Side-chain replacements in an antibody Fv modelled against ribosomal protein uL29

The starting design was an antibody Fv that had no reliably predicted position on its target, the bacterial large ribosomal subunit protein uL29. All structures and changes in binding described here were computed, not measured.

Target sequence: MEFKELSKKSAADLNTHLLDLRKEQFNLRMQRGAGQQTQTHQFKRVRREIAQIKTLLVSATAVDKK

Starting design: VH: QVQLVQSGAEVKKPGSSVKVSCKASGGAIKNLSISWVRQAPGQGLEWMGWIIARTGVINYAQKFQGRVIITADESSNTAYMELNSLKSEDTAVYYCAKVYFGFDEELLTLREGRLSIWGQGTMVTVSS VL: DIVLTQTPLSLPVSLGDQASISCRSSQSVVGSNGISPVHWYLQKPGQSPKLLIYKTSERFSGVPDRFSGSGSGTDFTLKISRVEAEDLGVYFCSQLTPNYSLTFGAGTKLELK

Structure prediction before any mutation:
């Protein structure tokens, strides 16, 4: 999913997508640990999308804490 | 210190719309997250929605979904809340407030949601 | 959806009394990892609400130490050790829900007997 598509989602929908990505990441890790074929591009995609959602949701700055 | 200054009181007819402004001073609006909260006379606080100004991410309360539009404009350093199809029960004081979310890296979720700085409020009266 | 139930709705006091206000969250399981923290606001007549306590127990800047907050499970409490005239008004608790909505209790009016 492209960043442009993610940026159009509501905060609630972004949270739902984030939970789904965490489940996918866990499943990919379990497959690798059991010696099953893993797809490197899926690990990269999942990490990228998680990082993009964090970027969209983060509002904290040093200014906010004062 | 950031301050939030809201537009003046408004009297509206049922079926019309109102757009309340919330101008930031002492800081850039794009570094803020702004929540809108209203209070009908003699009643409690009712959350309407919030925006992360930097990214444009929005969350609306289900009750207002489809009637409320929340925006932030970097060039005017102002956030806006527009409420459409006004009814008499929309008579209230409307507040903007700076909301702070923490992001919990372990849980991958927003935490807190505290409203640390409030505008002075804007009275909107809806009457025929 | 989370409902915050405040008790009492009205709390008549004399100056110098200890006051205690309760806020109970309807949902103890918010996803997997417990309860979001609660924030407390004071609204004096004719004024905007002001933040008093955040993250259940942290006093906001300029808030006197006679105010304290605590919580266990779904139960949260605001205490005022010795009520002063400037403490009168309506107290609201608030919480961020799992779908990132903000919710408020109905308010507790602290007023003189």
């Amino acid at each position: 999913m492209e960043f442009k598509e993610l940026s159009k989602k509501s905060a609630a929908d972004l949270n739902t997508h984030l939970l789904d990505l965490r489940k996918e990441q866990f499943n990919l890790r379990m497959q690798r640990g059991a010696g099953q074929q893993t797809q490197t591009h899926q690990f990269k995609r999942v990490r990228r999308e998680i990082a993009q959602i964090k970027t969209l949701l983060v509002s904290a700055t040093a200014v906010d804490k004062k | 210190q950031v301050q939030l200054v809201q537009s003046g009181a408004e009297v509206k007819k049922p079926g019309s719309s109102v757009k309340v402004s919330c101008k930031a001073s002492g800081g850039a609006i794009k570094n803020l997250s702004i929540s809108w909260v209203r209070q009908a006379p003699g009643q409690g606080l009712e959350w309407m929605g919030w925006i992360i100004a930097r990214t444009g991410v929005i969350n609306y309360a289900q009750k207002f979904q489809g009637r409320v539009i929340i925006t932030a404009d970097e060039s005017s350093n102002t956030a806006y809340m527009e409420l459409n199809s006004l009814k008499s029960e929309d008579t209230a004081v409307y507040y903007c407030a700076k909301v702070y979310f923490g992001f919990d890296e372990e849980l991958l979720t927003l935490r807190e949601g505290r409203l640390s700085i409030w505008g002075q409020g804007t009275m909107v009266t809806v009457s025929s | 959806d989370i409902v915050l139930t405040q008790t009492p709705l009205s709390l008549p006091v004399s100056l110098g009394d200890q006051a205690s206000i309760s806020c109970r969250s309807s949902q103890s399981v918010v996803g997997s990892n417990g309860i979001s923290p609660v924030h407390w606001y004071l609204q004096k007549p004719g004024q905007s609400p002001k933040l008093l306590i955040y993250k259940t127990s942290e006093r906001f800047s300029g808030v006197p130490d006679r105010f304290s907050g605590s919580g266990s499970g779904t139960d949260f409490t605001l205490k005022i050790s010795r009520v002063e005239a400037e403490d009168l008004g309506v107290y609201f608790c608030s919480q961020l829900t799992p779908n990132y909505s903000l919710t408020f209790g109905a308010g507790t009016k602290l007023e003189l007997k």

HC and LC denote the binder's heavy and light chains, numbered sequentially along each sequence rather than by an antibody convention. Each round was compared with the parent, the best design up to that point.

Round 1 tested LC Y100L in CDR-L3, where the tyrosine had no assignable contacts. Swapped into the parent, the replacement did not appreciably alter predicted binding and was not kept. The Fv still lacked a settled position, so the result said little about the value of the aromatic ring.

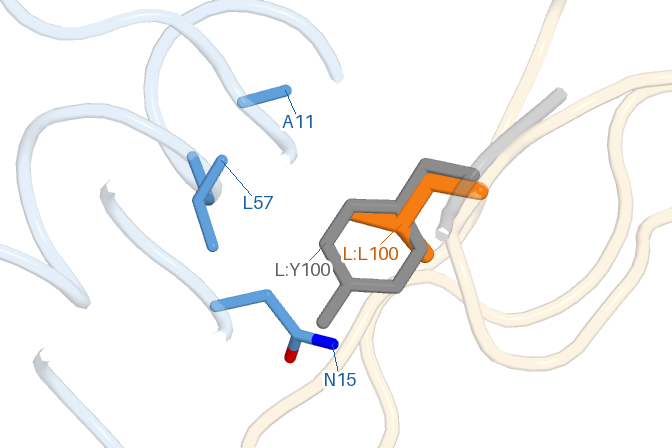
LC Y100L near target A11, N15 and L57, with the old side chain gray, the new one orange and target residues blue. The close-ups each come from a single predicted structure, whose polar contacts are dashed; the discussion ignores those that don't recur across predictions.

Round 2 introduced HC S33L at a CDR-H1 serine with no established partner. The predicted outcome was a loss of affinity, and the parent stood. No dependable pose emerged, although leucine may have been too bulky for this position.

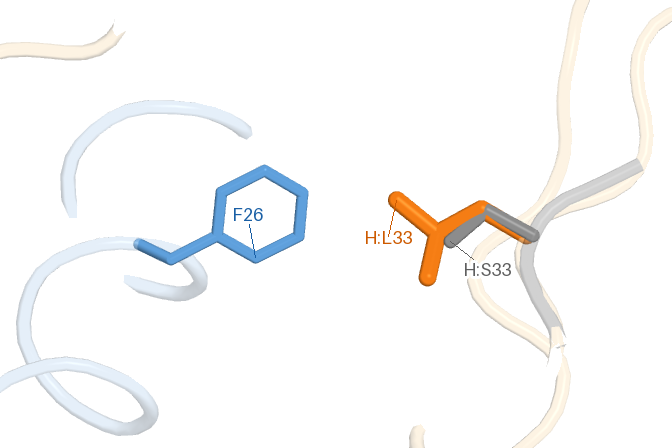
HC S33L and target F26, with the parent laid onto the variant's pose.

Round 3 combined HC N31S in CDR-H1 with HC A53S in CDR-H2, neither original residue having defined contacts. If both replacements were made, binding would probably be much the same, and they were not retained. The two small hydroxyl side chains left the placement unresolved.

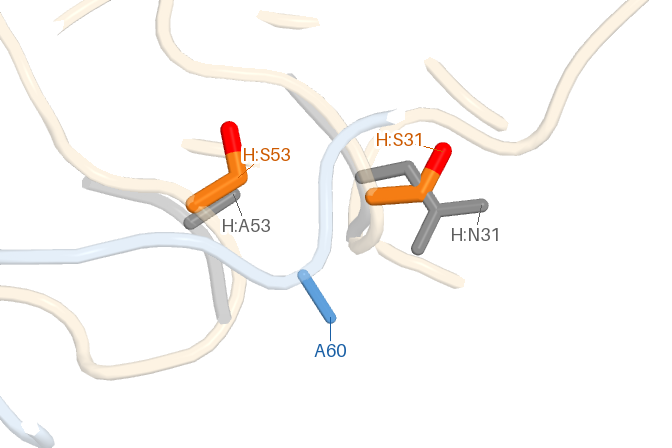
HC N31S and HC A53S, with target A60.

Round 4 examined HC T55R, at a CDR-H2 threonine whose contacts were likewise unknown. The variant's engagement with the target likely faded, and it was dropped. A long, positive side chain might suit this lysine- and arginine-rich target poorly, but no trustworthy pose supported that reading.

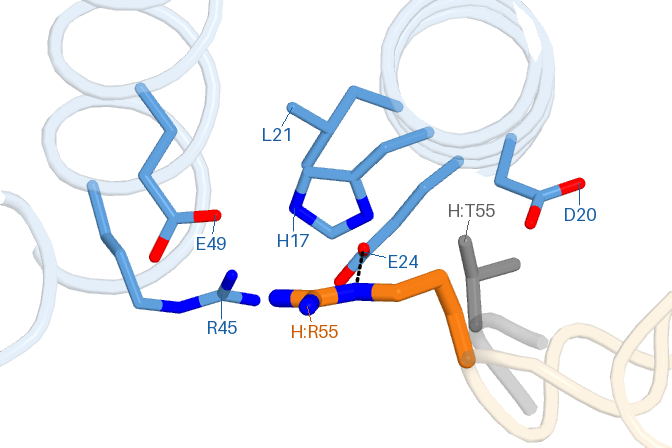
HC T55R among target D20, E24, R45 and E49, with the parent laid onto the variant's pose.

Round 5 paired HC N59T in CDR-H2 with HC E106D in CDR-H3, again without known contacts for either. The computed verdict was worsened binding, leaving the parent in place. The complex remained uncertain, and the branched threonine could not be judged apart from the shortened acid.

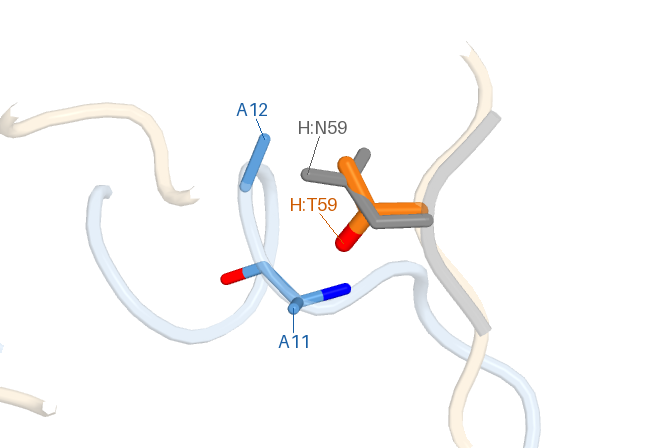
HC N59T near target A11 and A12.

Round 6 made HC I52K and HC N59G, at CDR-H2 residues with no assigned partners. In short, binding was likely worse, and the pair was discarded. Exchanging a hydrophobic group for a charge, or loosening the loop with glycine, could have been responsible, but the structure was too uncertain to tell.

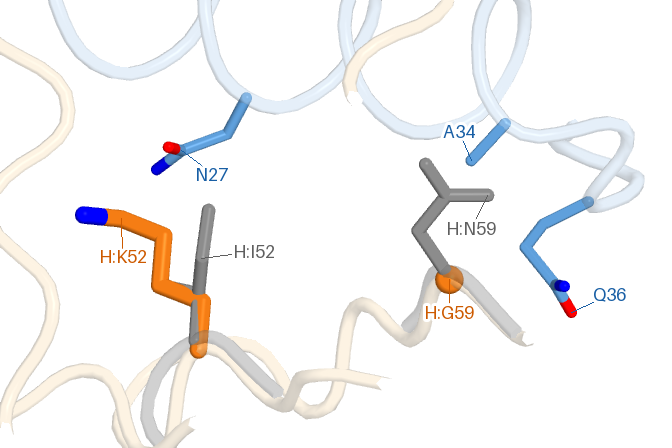
HC I52K and HC N59G with target N27, A34 and Q36, the parent laid onto the variant's pose.

Round 7 tested HC L107F in CDR-H3 with LC L102I in CDR-L3, where neither leucine had identifiable contacts. Together the replacements boosted predicted binding, and the variant became the parent. The Fv now adopted a well-defined pose, in which the backbone of HC F107 hydrogen-bonded to target R22 and LC I102 made no persistent contact. Because a backbone bond does not require phenylalanine, the gain may have come through loop shape, and neither replacement could be credited alone.

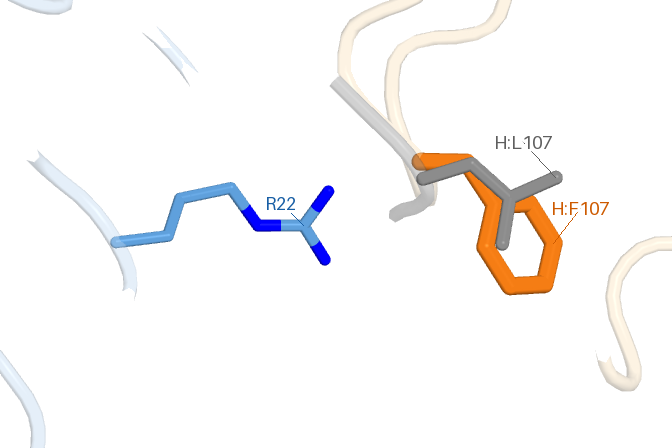
HC L107F beside target R22.

Round 8 combined HC N59Y with LC Y100L. In the parent, HC N59 rested against target A11, while LC Y100 contacted A11 and N15 and hydrogen-bonded to the latter. A large loss of affinity was predicted, and the parent was retained. The defined pose disappeared. Adding a ring beside A11 may have crowded the site while leucine removed the bond to N15.

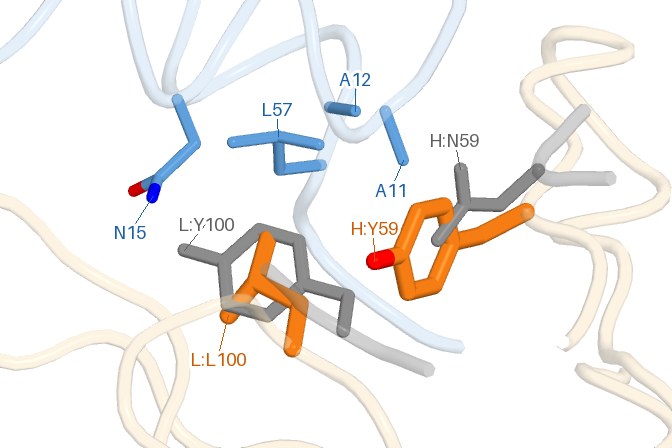
LC Y100L and HC N59Y near target A11, A12, N15 and L57.

Round 9 introduced HC R54E at a CDR-H2 arginine lying against target S59. If this replacement were made, binding would probably be severely compromised, so it was rejected. The variant could not be placed with confidence. Arginine's reach or charge may have mattered, although a contact with serine hardly explained so large an effect.

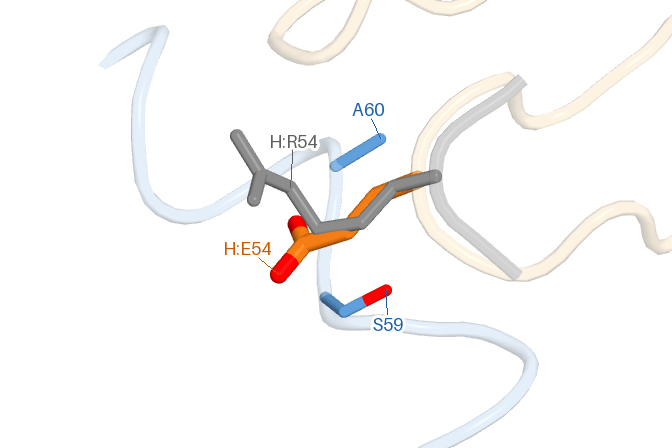
HC R54E near target S59 and A60.

Round 10 paired HC I58V with LC N99G. HC I58 in CDR-H2 formed a backbone-to-backbone hydrogen bond with target A11, and LC N99 in CDR-L3 only grazed A12. The variant's engagement likely remained steady, and the parent was unchanged. Both contacts survived, although neighbouring HC V57 lost its packing against target L56. A main-chain bond and a glancing contact plausibly depended little on the side chains removed.

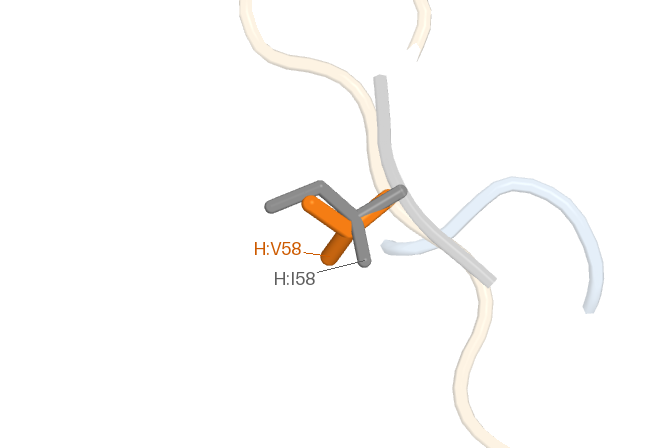
HC I58V, with no target residue close enough to be drawn.

Round 11 made HC F103I and HC L110F in CDR-H3. The phenylalanine had packed against target K54 and L57, and the leucine against L57. The computed verdict was weaker binding, and neither replacement was kept. The pose became uncertain. Although both positions stayed hydrophobic, moving the ring from one to the other may have spoiled the fit around L57.

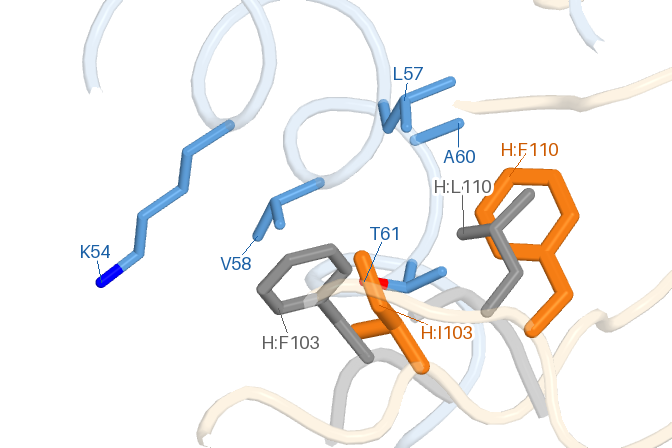
HC F103I and HC L110F near target K54, L57, V58, A60 and T61.

Round 12 examined HC T55N. The threonine had packed against target L56 and hydrogen-bonded to its backbone. In short, binding was likely far better, and this variant became the parent. Asparagine preserved the hydrogen bond without the packing, so the contacts did not account for the size of the gain. Its short amide may have met the helix backbone at a better angle than threonine's hydroxyl, a geometry the much longer arginine of round 4 would be unlikely to offer.

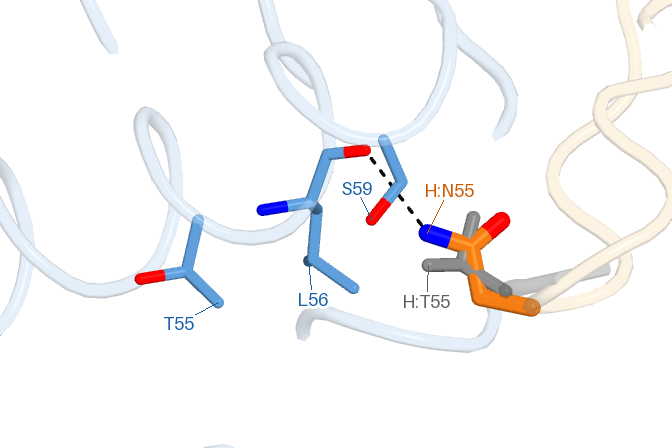
HC T55N near target T55, L56 and S59.

Round 13 combined HC S33I and HC R54Q, at residues that lightly brushed target A60 and S59, respectively. Placed in the parent, the pair sharply impaired predicted binding and was discarded. No reliable pose remained. The result was consistent with limited room at HC position 33 and a preference for arginine at HC position 54, as rounds 2 and 9 had suggested, but the contributions were not separable.

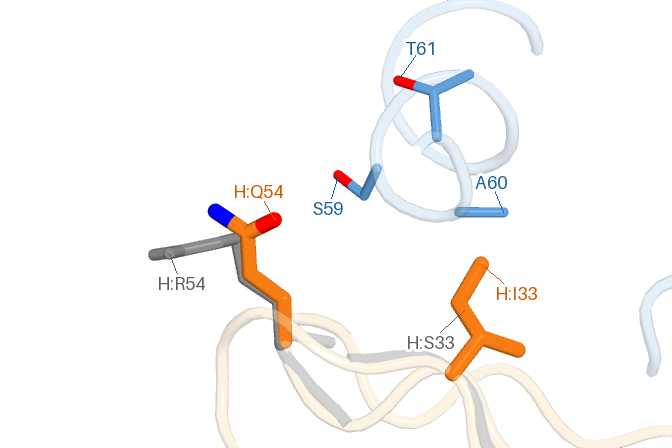
HC R54Q and HC S33I near target S59, A60 and T61, with the variant laid onto the parent's pose.

Round 14 tested HC G102D with HC L108Y in CDR-H3. The glycine had made marginal contact with target T61, and the leucine had packed against L18 and K54. The predicted outcome was a gain of affinity, and both replacements were carried forward. HC D102 still only skimmed T61, whereas HC Y108 reached I50 as well as L18 and K54. The larger ring may have covered more of the hydrophobic surface between the target's helices, although the aspartate could also have helped against a basic target.

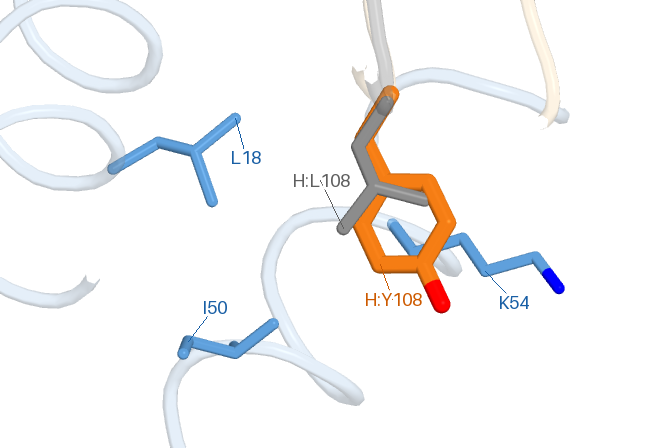
HC L108Y against target L18, I50 and K54.

Round 15 paired HC K98F with LC N99M. The CDR-H3 lysine formed a salt bridge with target D64 and a hydrogen bond to its backbone, while LC N99 scarcely touched A12. With these replacements, binding would probably be greatly compromised, and the parent stood. The pose was no longer well defined. Phenylalanine can make neither of the lysine's polar interactions, which offered the simplest explanation, though a penalty from methionine was not excluded.

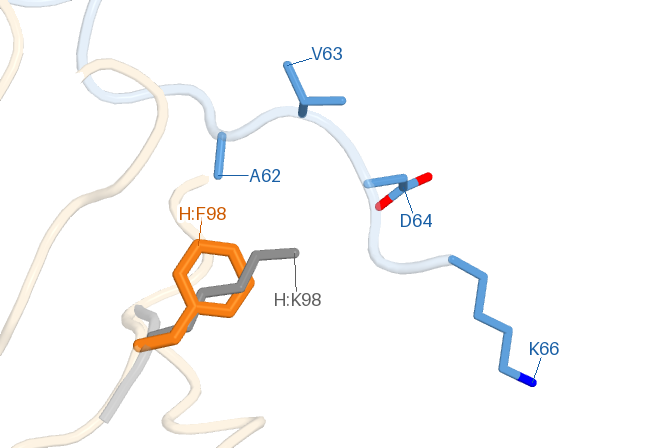
HC K98F near target A62, V63, D64 and K66.

Round 16 introduced HC N59D and HC F101L. The asparagine had lain against target A11, and the CDR-H3 phenylalanine against A60. The variant's engagement likely fell steeply, and it was not adopted. Its placement was unreliable. A charge pressed against alanine and the loss of a broad packing surface were both plausible causes.

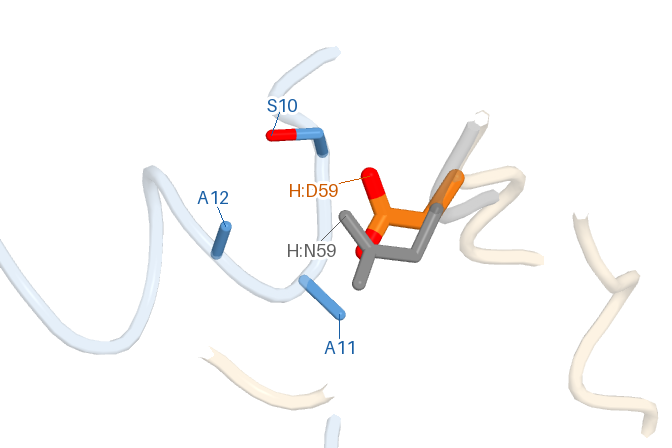
HC N59D near target S10, A11 and A12, with the variant laid onto the parent's pose.

Round 17 returned to LC Y100L alone, with the tyrosine now packed against target A11 and N15. The computed verdict was worsened binding, and tyrosine was retained. Leucine touched the same residues, but the CDR-H3 contacts shifted: HC Y108 left target K54 and met R22, and HC T109 gained a hydrogen bond to N15. The ring may have helped hold that loop in register, a role that would not have shown in the unsettled design of round 1.

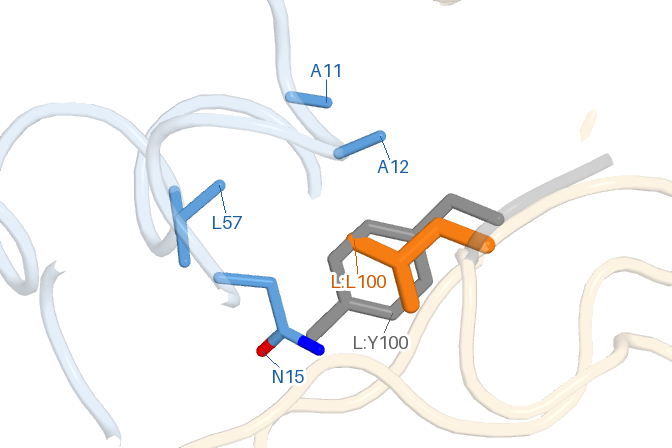
LC Y100L near target A11, A12, N15 and L57.

Round 18 combined LC Y100L, at the same tyrosine contacting target A11 and N15, with HC N31S, at an asparagine that just reached A62. In short, binding was likely far worse, and the parent was kept. Leucine maintained both contacts, and serine grazed A62 and D64. HC Y108 again met R22 and HC T109 bonded to N15, but HC Y108 lost I50, HC S33 lost a hydrogen bond to the A60 backbone, and the HC E106 backbone lost one to R22. Comparison with round 17 suggested that HC N31S added to the penalty, perhaps by disturbing CDR-H1, despite the neutral result in round 3.

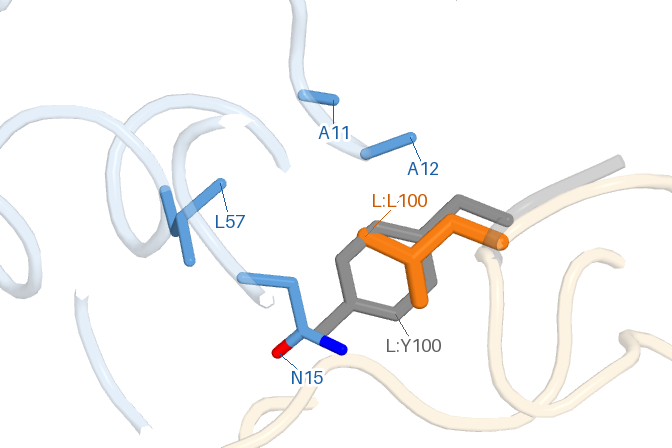
LC Y100L with target A11, A12, N15 and L57 alongside.

The best design was that of round 14, carrying HC T55N, G102D, L107F and L108Y together with LC L102I. It had a confidently modelled interface and was predicted to bind far better than the starting design.

Final design: VH: QVQLVQSGAEVKKPGSSVKVSCKASGGAIKNLSISWVRQAPGQGLEWMGWIIARNGVINYAQKFQGRVIITADESSNTAYMELNSLKSEDTAVYYCAKVYFDFDEEFYTLREGRLSIWGQGTMVTVSS VL: DIVLTQTPLSLPVSLGDQASISCRSSQSVVGSNGISPVHWYLQKPGQSPKLLIYKTSERFSGVPDRFSGSGSGTDFTLKISRVEAEDLGVYFCSQLTPNYSITFGAGTKLELK

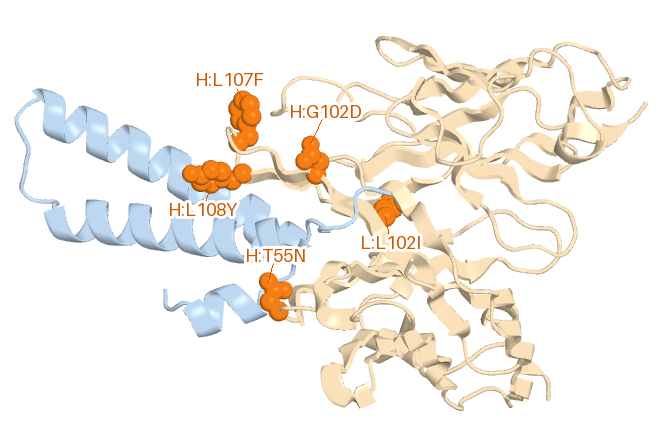
The final complex, with the target pale blue, the binder pale orange and side chains differing from the start shown as orange spheres.

The predictions favored hydrophobic coverage of the target's helices. In CDR-H3, aromatic HC F103 covered target K54, L57 and V58, HC Y108 covered L18, I50 and K54, and HC F101 and L110 met A60, the leucine also reaching L57. Around target A11 lay HC W50, V57 and N59 and the HC I58 backbone, with LC Y100, where tyrosine was preferred to leucine, extending to N15.

Polar anchors surrounded this surface. The models favored a short amide at HC position 55 for the target L56 backbone, a small hydroxyl at HC position 33 for the A60 backbone, and lysine at HC position 98 for D64. HC E105 paired with target K54, the backbones of HC E106 and F107 bonded to R22, and HC R114 and S116 held the backbone of K65 and K66, although several of these positions were never varied.

Single replacements argued against leucine at HC position 33, glutamate at HC position 54 and arginine at HC position 55. With the weaker evidence of paired replacements, the predictions also favored keeping asparagine at HC positions 31 and 59, preserving the lysine that faced target D64, and avoiding aliphatic substitutes for HC F101 and F103.